Mutational analysis of a minibinder against a beta-lactamase hydrolase-like phosphatase-like domain

The surface covered by the binder combines a helix, neighbouring strands and several loops, and offers hydrophobic side chains, exposed backbone and a polar rim. It belongs to a beta-lactamase hydrolase-like protein phosphatase-like domain-containing protein from unclassified Betaproteobacteria. The binder is a three-helix miniprotein of 92 residues. All structures, and all gains, losses and neutral effects described here, are computed rather than measured.

Target sequence: MQQLLFTGLFMNHTPHWITDEIAISGQISVENLHDIKKMGFKSIICNRPDFESDKKQPTKISIENEAKNLGISFEFLPVSSNYQSEEEASKMATHLDKLPKPILAYCRTGGRCSSLIGLSVQLGFYKF

Starting binder sequence: QKSKRAREKRRKLKAFRFMEKLVDFAIENLEDGDDEESEEQLEVVEEFQAELEEIRDEFIEAYRSGNEKEVEAVAKRFKKLAGKVLKFARSL

Predicted starting complex, target first:
């Protein structure tokens, strides 16, 4: 079964597993949540600020609402592409520790999610 | 004593693996692009990939030889490279 043939996943939106329990991705849509649930994700972390892109970016609240409808935990921890602080890395580590697994973290491309996770490891806040 | 050293080695190898997966992700992201910027960035990320492999091999070799000064030197090089990889990734 091709990973990209389901609904919104065909649109170059494939989670990338960085551990057995944590995956990253670019922007997801409300329509993707059903497939995300089917993949077994128990939690979502949004690292993308609202209104960052043009009119096509879903708001975090629209994603959060559908996640709640499906029983998926949701955390909002927006970060910039220019700088990520120790406080943000600490909060990310707390989410990675405490949220039900597996976890999907997303931003625009997945780059900020992955760098924030990496920073949390570098600073000793999170261990794989 | 032996178990502590082995645990530290496994932790470092997990950190190498994480960085390797992050670089693989960046390559996949950039290979789907067809503009000049994506091609230039791909060259940078492919250099990161090669450097990570080299440092990983050097770490394993230094560890097995018992050369603790070289283990520390390679770990320092890894931290420096990891910082570059993370900075690159967050800008994607």
């Amino acid at each position: 079964m091709q990973q990209l043939l389901f609904t919104g996943l065909f649109m170059n939106h494939t989670p990338h597993w960085i551990t057995d329990e944590i995956a990253i991705s670019g922007q997801i849509s409300v329509e993707n949540l059903h497939d995300i649930k089917k993949m077994g994700f128990k939690s979502i972390i949004c690292n993308r600020p609202d209104f960052e892109s043009d009119k096509k970016q879903p708001t975090k609240i629209s994603i959060e609402n559908e996640a709640k409808n499906l029983g998926i935990s949701f955390e909002f921890l927006p970060v910039s592409s220019n700088y990520q602080s120790e406080e943000e890395a600490s909060k990310m580590a707390t989410h990675l520790d405490k949220l039900p697994k597996p976890i999907l973290a997303y931003c625009r491309t997945g780059g900020r999610c992955s760098s924030l996770i990496g920073l949390s490891v570098q600073l000793g806040f999170y261990k794989f | 004593q032996k178990s502590k050293r082995a645990r530290e080695k496994r932790r470092k190898l997990k950190a190498f693996r994480f960085m390797e997966k992050l670089v693989d992700f960046a390559i996949e992201n950039l290979e789907d692009g067809d503009d000049e910027e994506s091609e230039e960035q791909l060259e940078v990320v492919e250099e990161f990939q090669a450097e990570l492999e080299e440092i990983r091999d050097e770490f394993i070799e230094a560890y097995r030889s018992g050369n603790e000064k070289e283990v520390e030197a390679v770990a320092k090089r890894f931290k420096k490279l990891a910082g570059k990889v993370l900075k690159f990734a967050r800008s994607l």

On the target, the strands contribute His16, Ile18 and Ile24, the helix runs through Gly111, Ser114, Ser115, Ile117 and Gly118 to Gln122, and the loops supply His13, Ser80 to Gln84, Arg108 to Gly110 and the terminal Phe128. The binder meets this surface with its first and third helices and its last residue. Each trial mutates the best design so far, called the incumbent, and is compared with it.

Trial 1. The Ile55Leu variant seems, by prediction, to bind the target about as strongly as the incumbent. Position 55 lies in the binder's second helix, and neither residue makes lasting contact with the target. Exchanging hydrophobic isomers here leaves the interface chemistry as it was, and the starting design remains the incumbent.

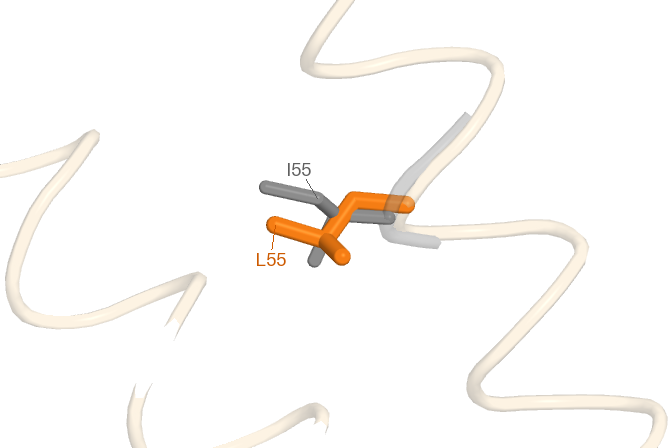
Ile55Leu, with the old side chain in gray and the new in orange; target residues, blue in these close-ups, are too distant to be drawn here. The close-ups each come from a single predicted structure, whose polar contacts are dashed; the text goes by what most predictions agree on, which may be fewer bonds.

Trial 2. Should Glu31Arg + Arg90Ala + Leu92Ile be adopted, the target is expected to be held more weakly. Arg90, in the binder's third helix, hydrogen-bonds to the backbone of target Ser81 and Asn82 and lies against those residues and Gln84. Alanine cannot form these side-chain bonds and only grazes the area. Ile92 keeps the backbone hydrogen bond to target Arg108, and position 31 is off the interface before and after. Losing the arginine is a plausible cause, although the trial does not separate the mutations, and none is kept.

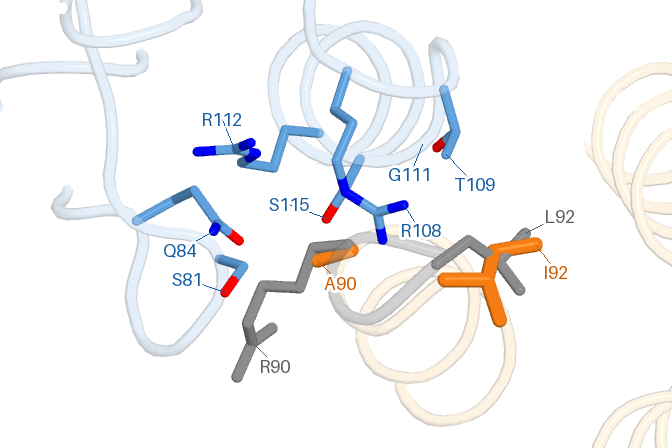
Arg90Ala and Leu92Ile beside target Ser81, Gln84, Arg108, Thr109 and Arg112.

Trial 3. Predicted engagement of the target by the Lys4Pro variant persists unchanged. Neither residue has a settled contact with the target. Proline usually disrupts helices, but this close to the start of the binder's first helix it probably disturbs little. The incumbent stands.

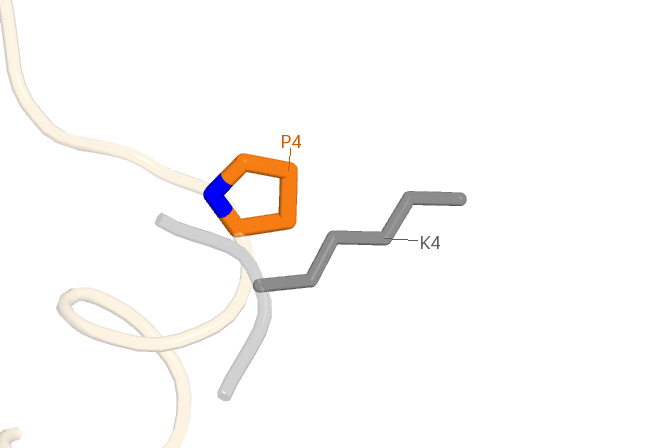
Lys4Pro, with no target residue near enough to be drawn.

Trial 4. The Phe18Asn + Leu86Lys + Leu92Tyr variant appears in the model to bind far less strongly than the incumbent. In the incumbent, binder Phe18 rests among target Ile18, Ile117, Gly118 and Phe128, while binder Leu86 covers target Gly118 and Gln122. The variant cannot be placed reliably, so its contacts are unknown. Putting an amide and a charge where hydrophobic groups cover the target is likely to be costly, but the share of each mutation, including the terminal tyrosine, is unresolved. All are discarded.

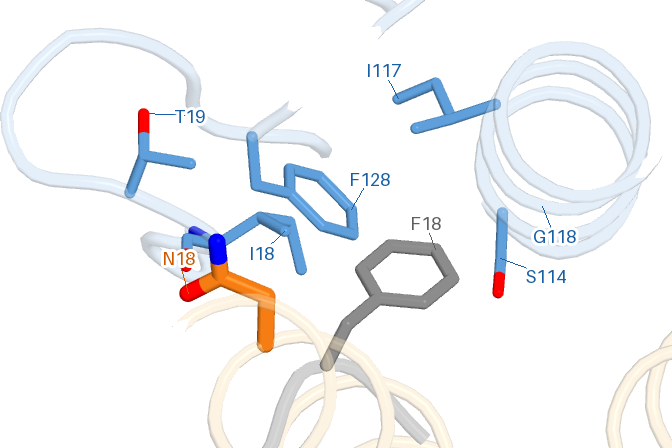
Phe18Asn with target Ile18, Ile117, Gly118 and Phe128.

Trial 5. With Leu86His, the target is predicted to be held far more weakly. No dependable complex emerges, and this time a single mutation is responsible. Leucine in the binder's third helix lies over target Gly118, where the absence of a side chain leaves the helix surface open to close nonpolar contact. A rigid, polar imidazole presumably suits that spot in neither shape nor chemistry. Leu86 stays.

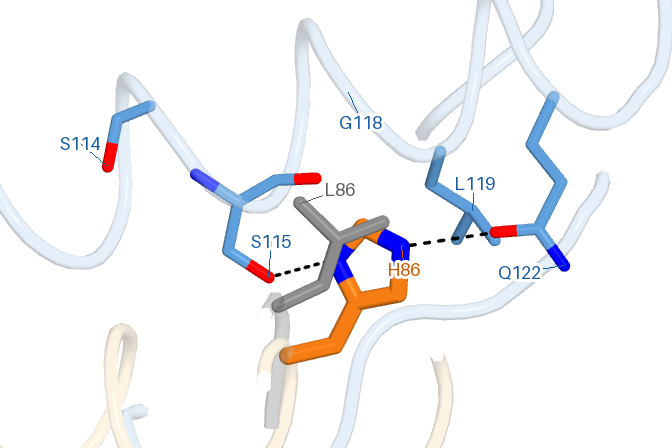
Leu86His with target Ser114, Ser115, Gly118, Leu119 and Gln122.

Trial 6. Computed engagement by the Glu72Ala variant is essentially unaltered. Although position 72 belongs to the binder's third helix, it is clear of the target with either side chain. Removing its charge brings no evident advantage, and the mutation is not retained.

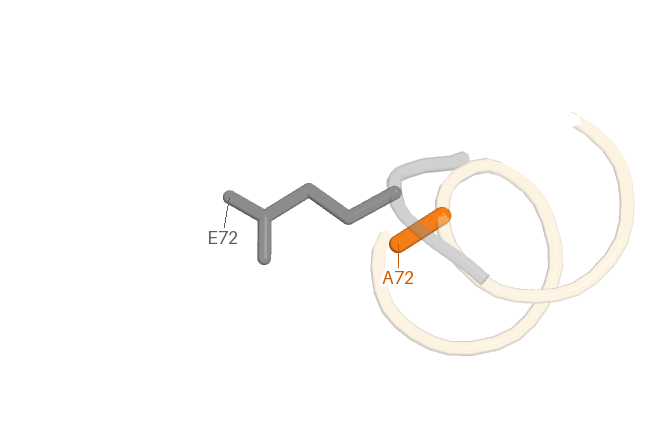
Glu72Ala, which has no target residue within drawing range.

Trial 7. The Leu92Arg variant is predicted to bind less strongly than the incumbent. The binder's last residue still hydrogen-bonds through its backbone to target Arg108. Elsewhere, binder Phe25 gains contact with target Thr109 and binder Leu86 a backbone hydrogen bond to target Ser115, while binder Arg90 no longer lies against target Ser81. A positive side chain near Arg108 may be unfavourable, though the contacts do not establish this. Leucine is kept.

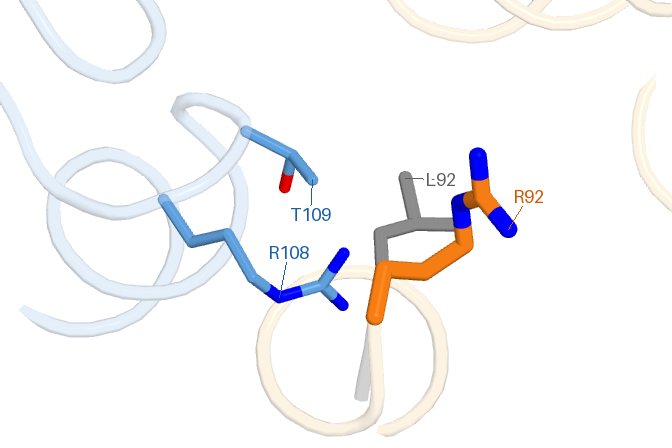
Leu92Arg beside target Arg108 and Thr109.

Trial 8. Should Ala89Tyr be adopted, the modelled hold on the target will be much weaker. Ala89, in the binder's third helix, lightly brushes target Gly111, Arg112, Ser114 and Ser115, and the tyrosine variant yields no trustworthy binding arrangement. The light contact probably marks a place where the two helices approach too closely to admit an aromatic ring. Alanine remains.

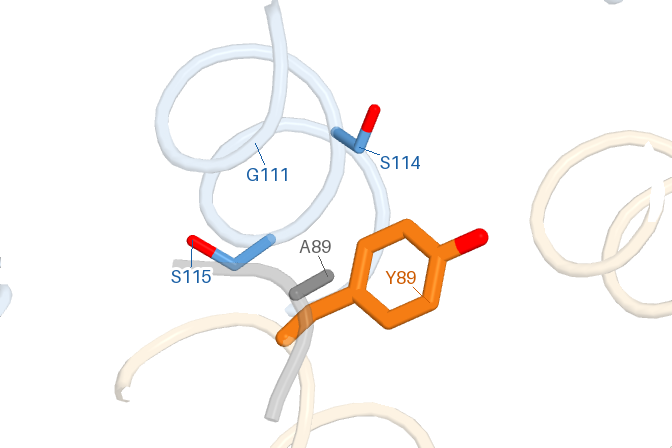
Ala89Tyr with target Gly111, Ser114 and Ser115.

Trial 9. Predicted engagement by the Leu22Met + Phe25Leu + Leu86Phe variant wanes sharply. Met22 still meets target Ser114. Leu25 keeps the phenylalanine's contacts with target His16, Ile24 and Gly110 and adds Ser25, while Phe86 retains target Gly118 but exchanges Gln122 for Ser115. Binder Glu28 gains contact with target His13, whereas binder Lys21 and Arg90 lose their close fit against target Ile18 and Ser81, respectively. These shifts do not clearly account for so large a loss, but the result suggests that hydrophobic character is insufficient without the proper shape. No mutation can be singled out, and the set is dropped.

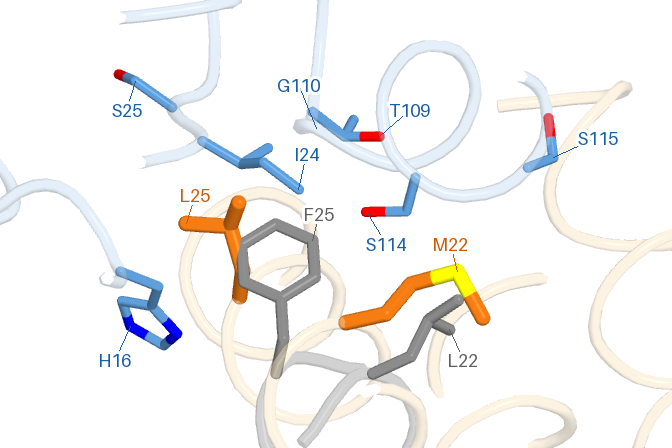
Phe25Leu and Leu22Met with target His16, Ile24, Ser25, Gly110 and Ser114.

Trial 10. The Phe18Glu variant seems, in the prediction, to bind far less strongly than the incumbent. The aromatic ring on the binder's first helix fills a hydrophobic patch formed by target Ile18, Ile117, Gly118 and Phe128, and with glutamate the complex cannot be modelled with confidence. A carboxylate would both forfeit that fit and be costly to bury, an inference that agrees with the asparagine-containing variant of trial 4. Phe18 is retained.

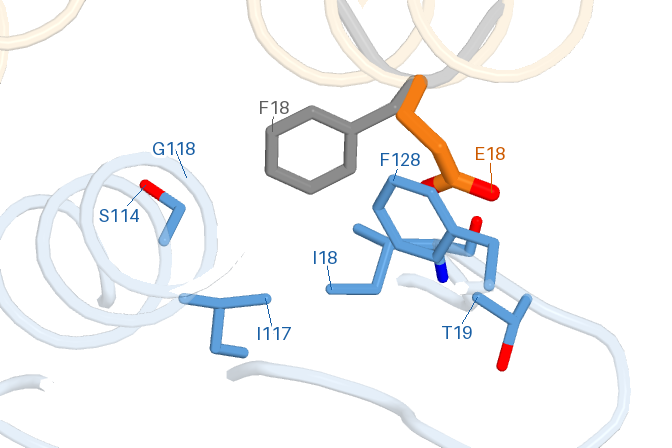
Phe18Glu, laid onto the earlier design's pose, with target Ile18, Ile117, Gly118 and Phe128.

Trial 11. With Leu22Val, the target is expected to be held more tightly. Both side chains sit against target Ser114, and the shorter valine may let the binder's first helix settle more comfortably there. Binder Phe25 gains target Thr109, and binder Leu86 gains a backbone hydrogen bond to target Ser115. The same gains appear in the weaker variants of trials 2 and 7, however, so they cannot alone explain the improvement. The Leu22Val variant becomes the incumbent.

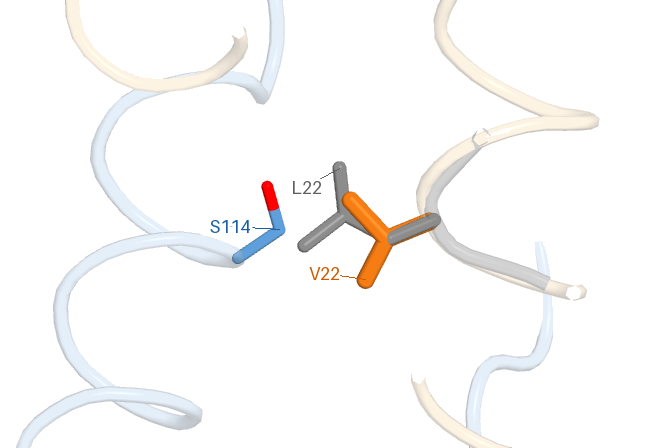
Leu22Val beside target Ser114.

Trial 12. Modelled engagement by the Lys21Asn variant intensifies. Lysine in the binder's first helix simply leans on target Ile18. Asparagine preserves that contact, hydrogen-bonds to the backbone of target Trp17 and Ile18, and forms a bond from its own backbone to target His16. A short amide able both to donate and to accept hydrogen bonds suits exposed strand backbone, which probably outweighs the looser fit of binder Arg90 against target Asn82. Asn21 joins Val22 in the new incumbent.

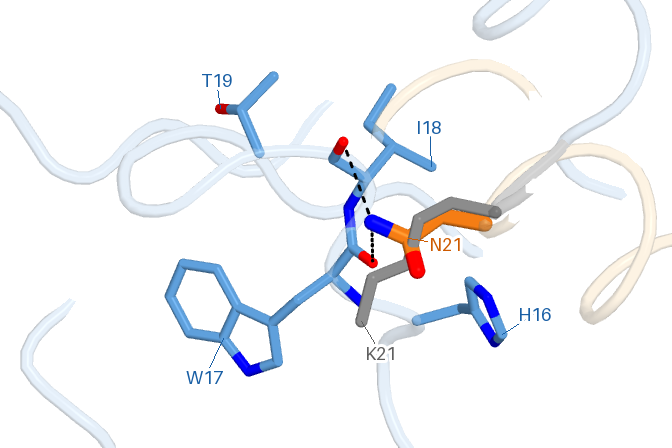
Lys21Asn with target His16, Trp17, Ile18 and Thr19.

Trial 13. The Lys14Glu + Arg17Ala + Leu92Val variant is computed to bind much less strongly than the incumbent. Binder Lys14 lies along target Phe128, which glutamate scarcely reaches, and alanine at binder position 17 gives up the arginine's glancing contact with target Asp20. Val92 adds a backbone hydrogen bond to target Thr109, but binder Arg90 loses its bond to target Asn82 as it comes against Arg112. Replacing positive charges near an aspartate and the end of the target chain may contribute, although the individual effects are unknown. None is carried forward.

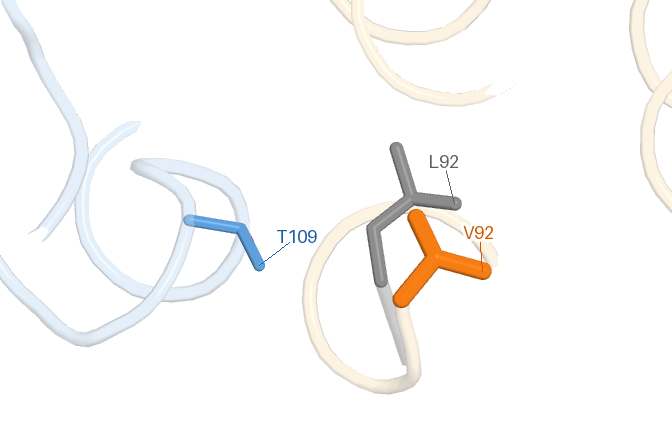
Leu92Val beside target Thr109.

Trial 14. Should Leu92Ile be adopted alone, the predicted hold on the target will be weaker. The backbone hydrogen bond to target Arg108 survives. Binder Leu86 loses target Gln122, while binder Phe25 and Arg90 pick up target Ser25 and Arg112, respectively. The terminal side chain thus seems to influence how the binder sits, though these small shifts offer no clear explanation of the loss. The result also cautions against blaming trial 2 wholly on Arg90Ala. Leu92 stays.

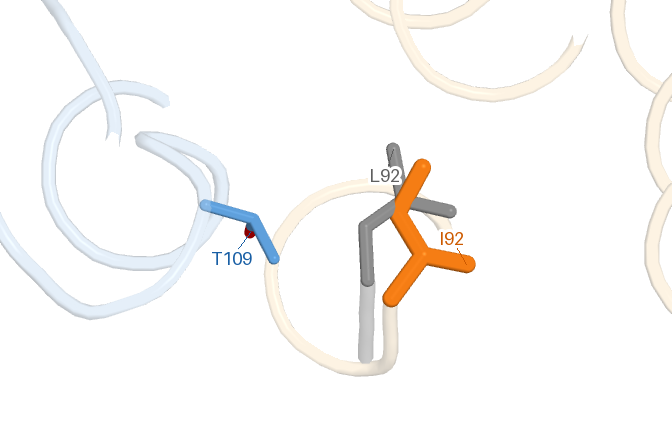
Leu92Ile next to target Thr109.

Trial 15. Engagement by the Phe25Leu + Asp32Thr + Ala89Asp variant is predicted to fall steeply. In the incumbent, binder Phe25 spans target His16, Ile24 and Thr109 to Gly111, binder Asp32 just reaches target His13, and binder Ala89 sits close to the target helix. No credible placement is found for the variant. Aspartate would bring a charge into the apparently narrow space at position 89, and leucine lacks the broad face of phenylalanine. Either could matter, but neither is tested alone, and the incumbent is unchanged.

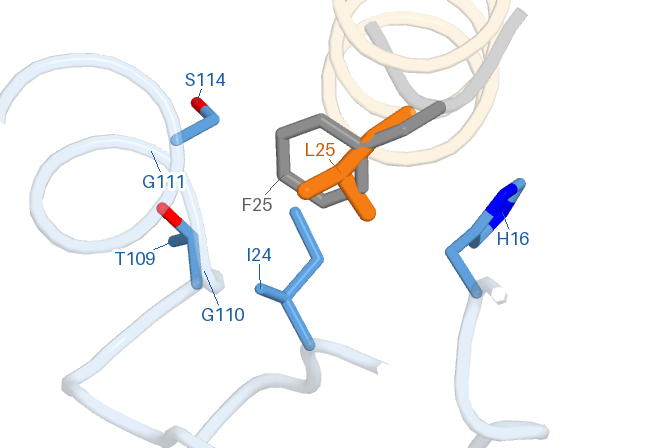
Phe25Leu with target His16, Ile24, Thr109, Gly110 and Gly111.

Trial 16. The Asn29Tyr + Asp32Glu + Glu40Arg variant appears by prediction to bind more strongly than the incumbent. Asn29, in the binder's first helix, only skims target Thr109, whereas tyrosine makes full contact with it. Glu32 remains at the fringe of target His13, and position 40 in the second helix stays out of contact. A larger ring extending the interface over the threonine is the most visible explanation, but it is not isolated from the other mutations. All three enter the new incumbent.

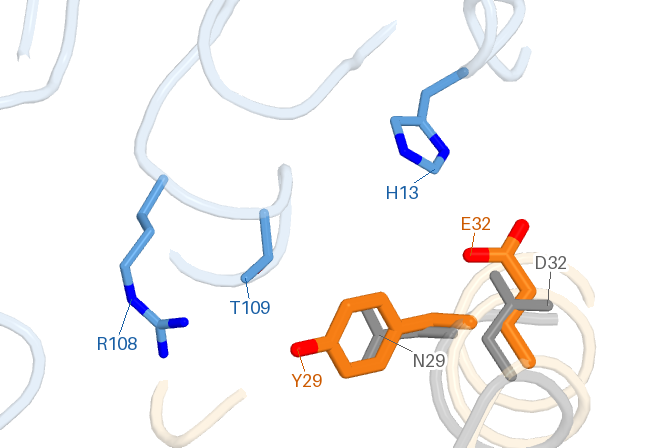
Asn29Tyr and Asp32Glu with target His13, Arg108 and Thr109.

Trial 17. With Arg90Gly, the target is expected to be held more weakly. The binder's arginine hydrogen-bonds to the backbone of target Ser81 and Asn82 and rests against Ser81, Gln84 and Ser115, while glycine leaves only faint contacts. As with alanine in trial 2, the long hydrogen-bond donor that reaches this loop is gone, and glycine may also loosen the end of the helix. Arg90 is kept.

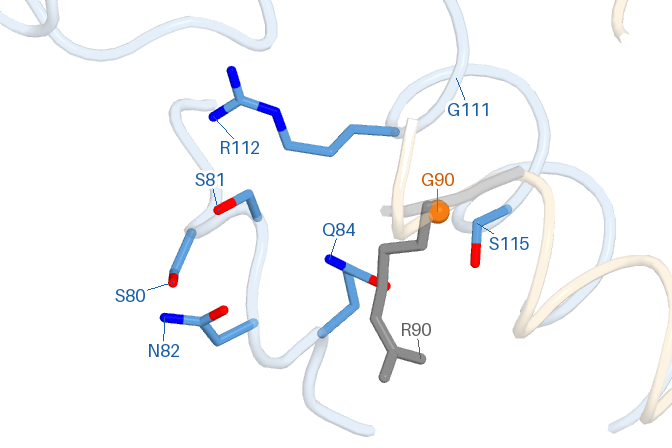
Arg90Gly with target Ser81, Asn82, Gln84 and Ser115.

Trial 18. Computed engagement by the Glu46Leu + Ala82Ser + Leu92Ile variant remains about level. Binder position 46 is away from the target, and position 82 only grazes target Gln122 with either residue. Ile92 adds a backbone hydrogen bond to target Thr109, while binder Arg90 loses its bond to target Asn82 and gains contact with Arg112. These changes may offset one another. Since Leu92Ile alone is unfavourable in trial 14, its effect seems to depend on the rest of the sequence. The incumbent stands.

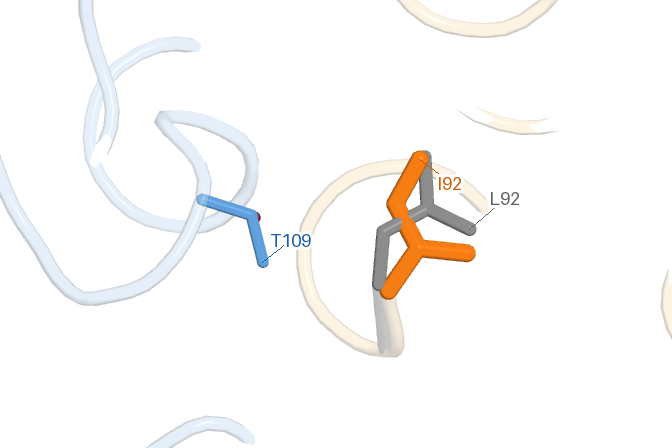
Leu92Ile alongside target Thr109.

Trial 19. The Phe59Trp variant is predicted to bind about as strongly as the incumbent. Neither aromatic residue, in the binder's second helix, maintains contact with the target, so the larger ring adds nothing to the interface. The mutation is not retained.

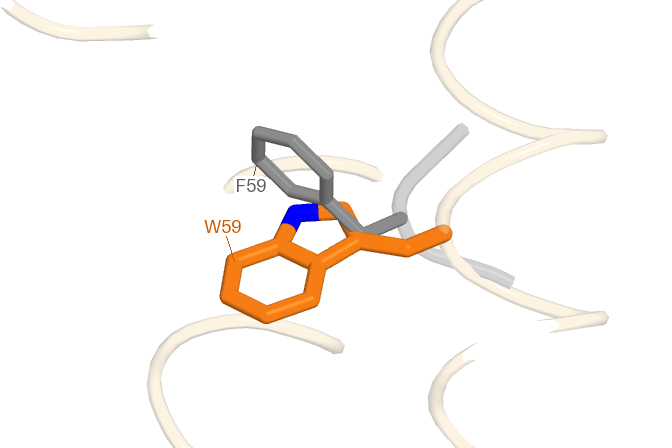
Phe59Trp, with no target residue close enough to appear.

The best design overall is the incumbent from trial 16, which carries Lys21Asn + Leu22Val + Asn29Tyr + Asp32Glu + Glu40Arg. It is predicted to bind far more strongly than the starting design, and its interface is modelled with confidence.

Final binder sequence: QKSKRAREKRRKLKAFRFMENVVDFAIEYLEEGDDEESERQLEVVEEFQAELEEIRDEFIEAYRSGNEKEVEAVAKRFKKLAGKVLKFARSL

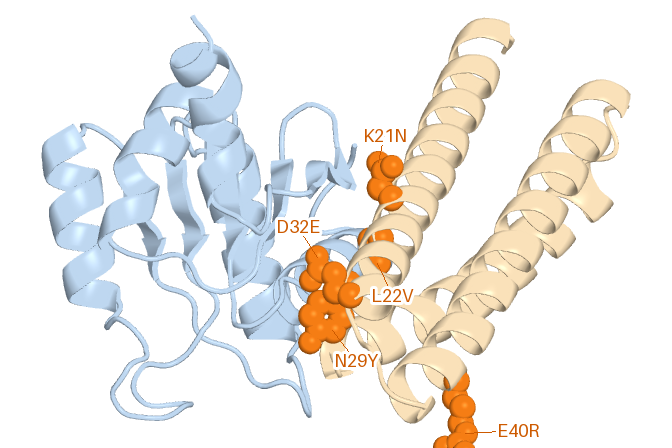
The whole final complex, with the target in pale blue, the binder in pale orange and the side chains that differ from the start as orange spheres.

Against this target, the predictions favour a closely fitted hydrophobic centre bordered by hydrogen bonds to backbone. On the binder's first helix, they favour phenylalanine at position 18 for the patch around target Ile18, Ile117 and Phe128, a compact valine at 22 over target Ser114, and asparagine at 21 for the target strand from His16 to Ile18. Lys14 against target Phe128, Phe25 across target His16, Ile24 and Thr109 to Gly111, and Tyr29 on target Thr109 complete that face, although the evidence for each comes only from combined mutations. At the binder's other end, the predictions favour leucine at 86 over target Gly118, a small residue at 89, and arginine at 90 to reach the backbone of target Ser81 and Asn82. Position 92 bonds to target Arg108 through its backbone, and no side chain tried there improves on leucine. The changes to avoid are polar or charged residues at 18 and 86, bulk at 89, truncation at 90 and arginine at 92, while the single mutations tried away from the interface make little predicted difference.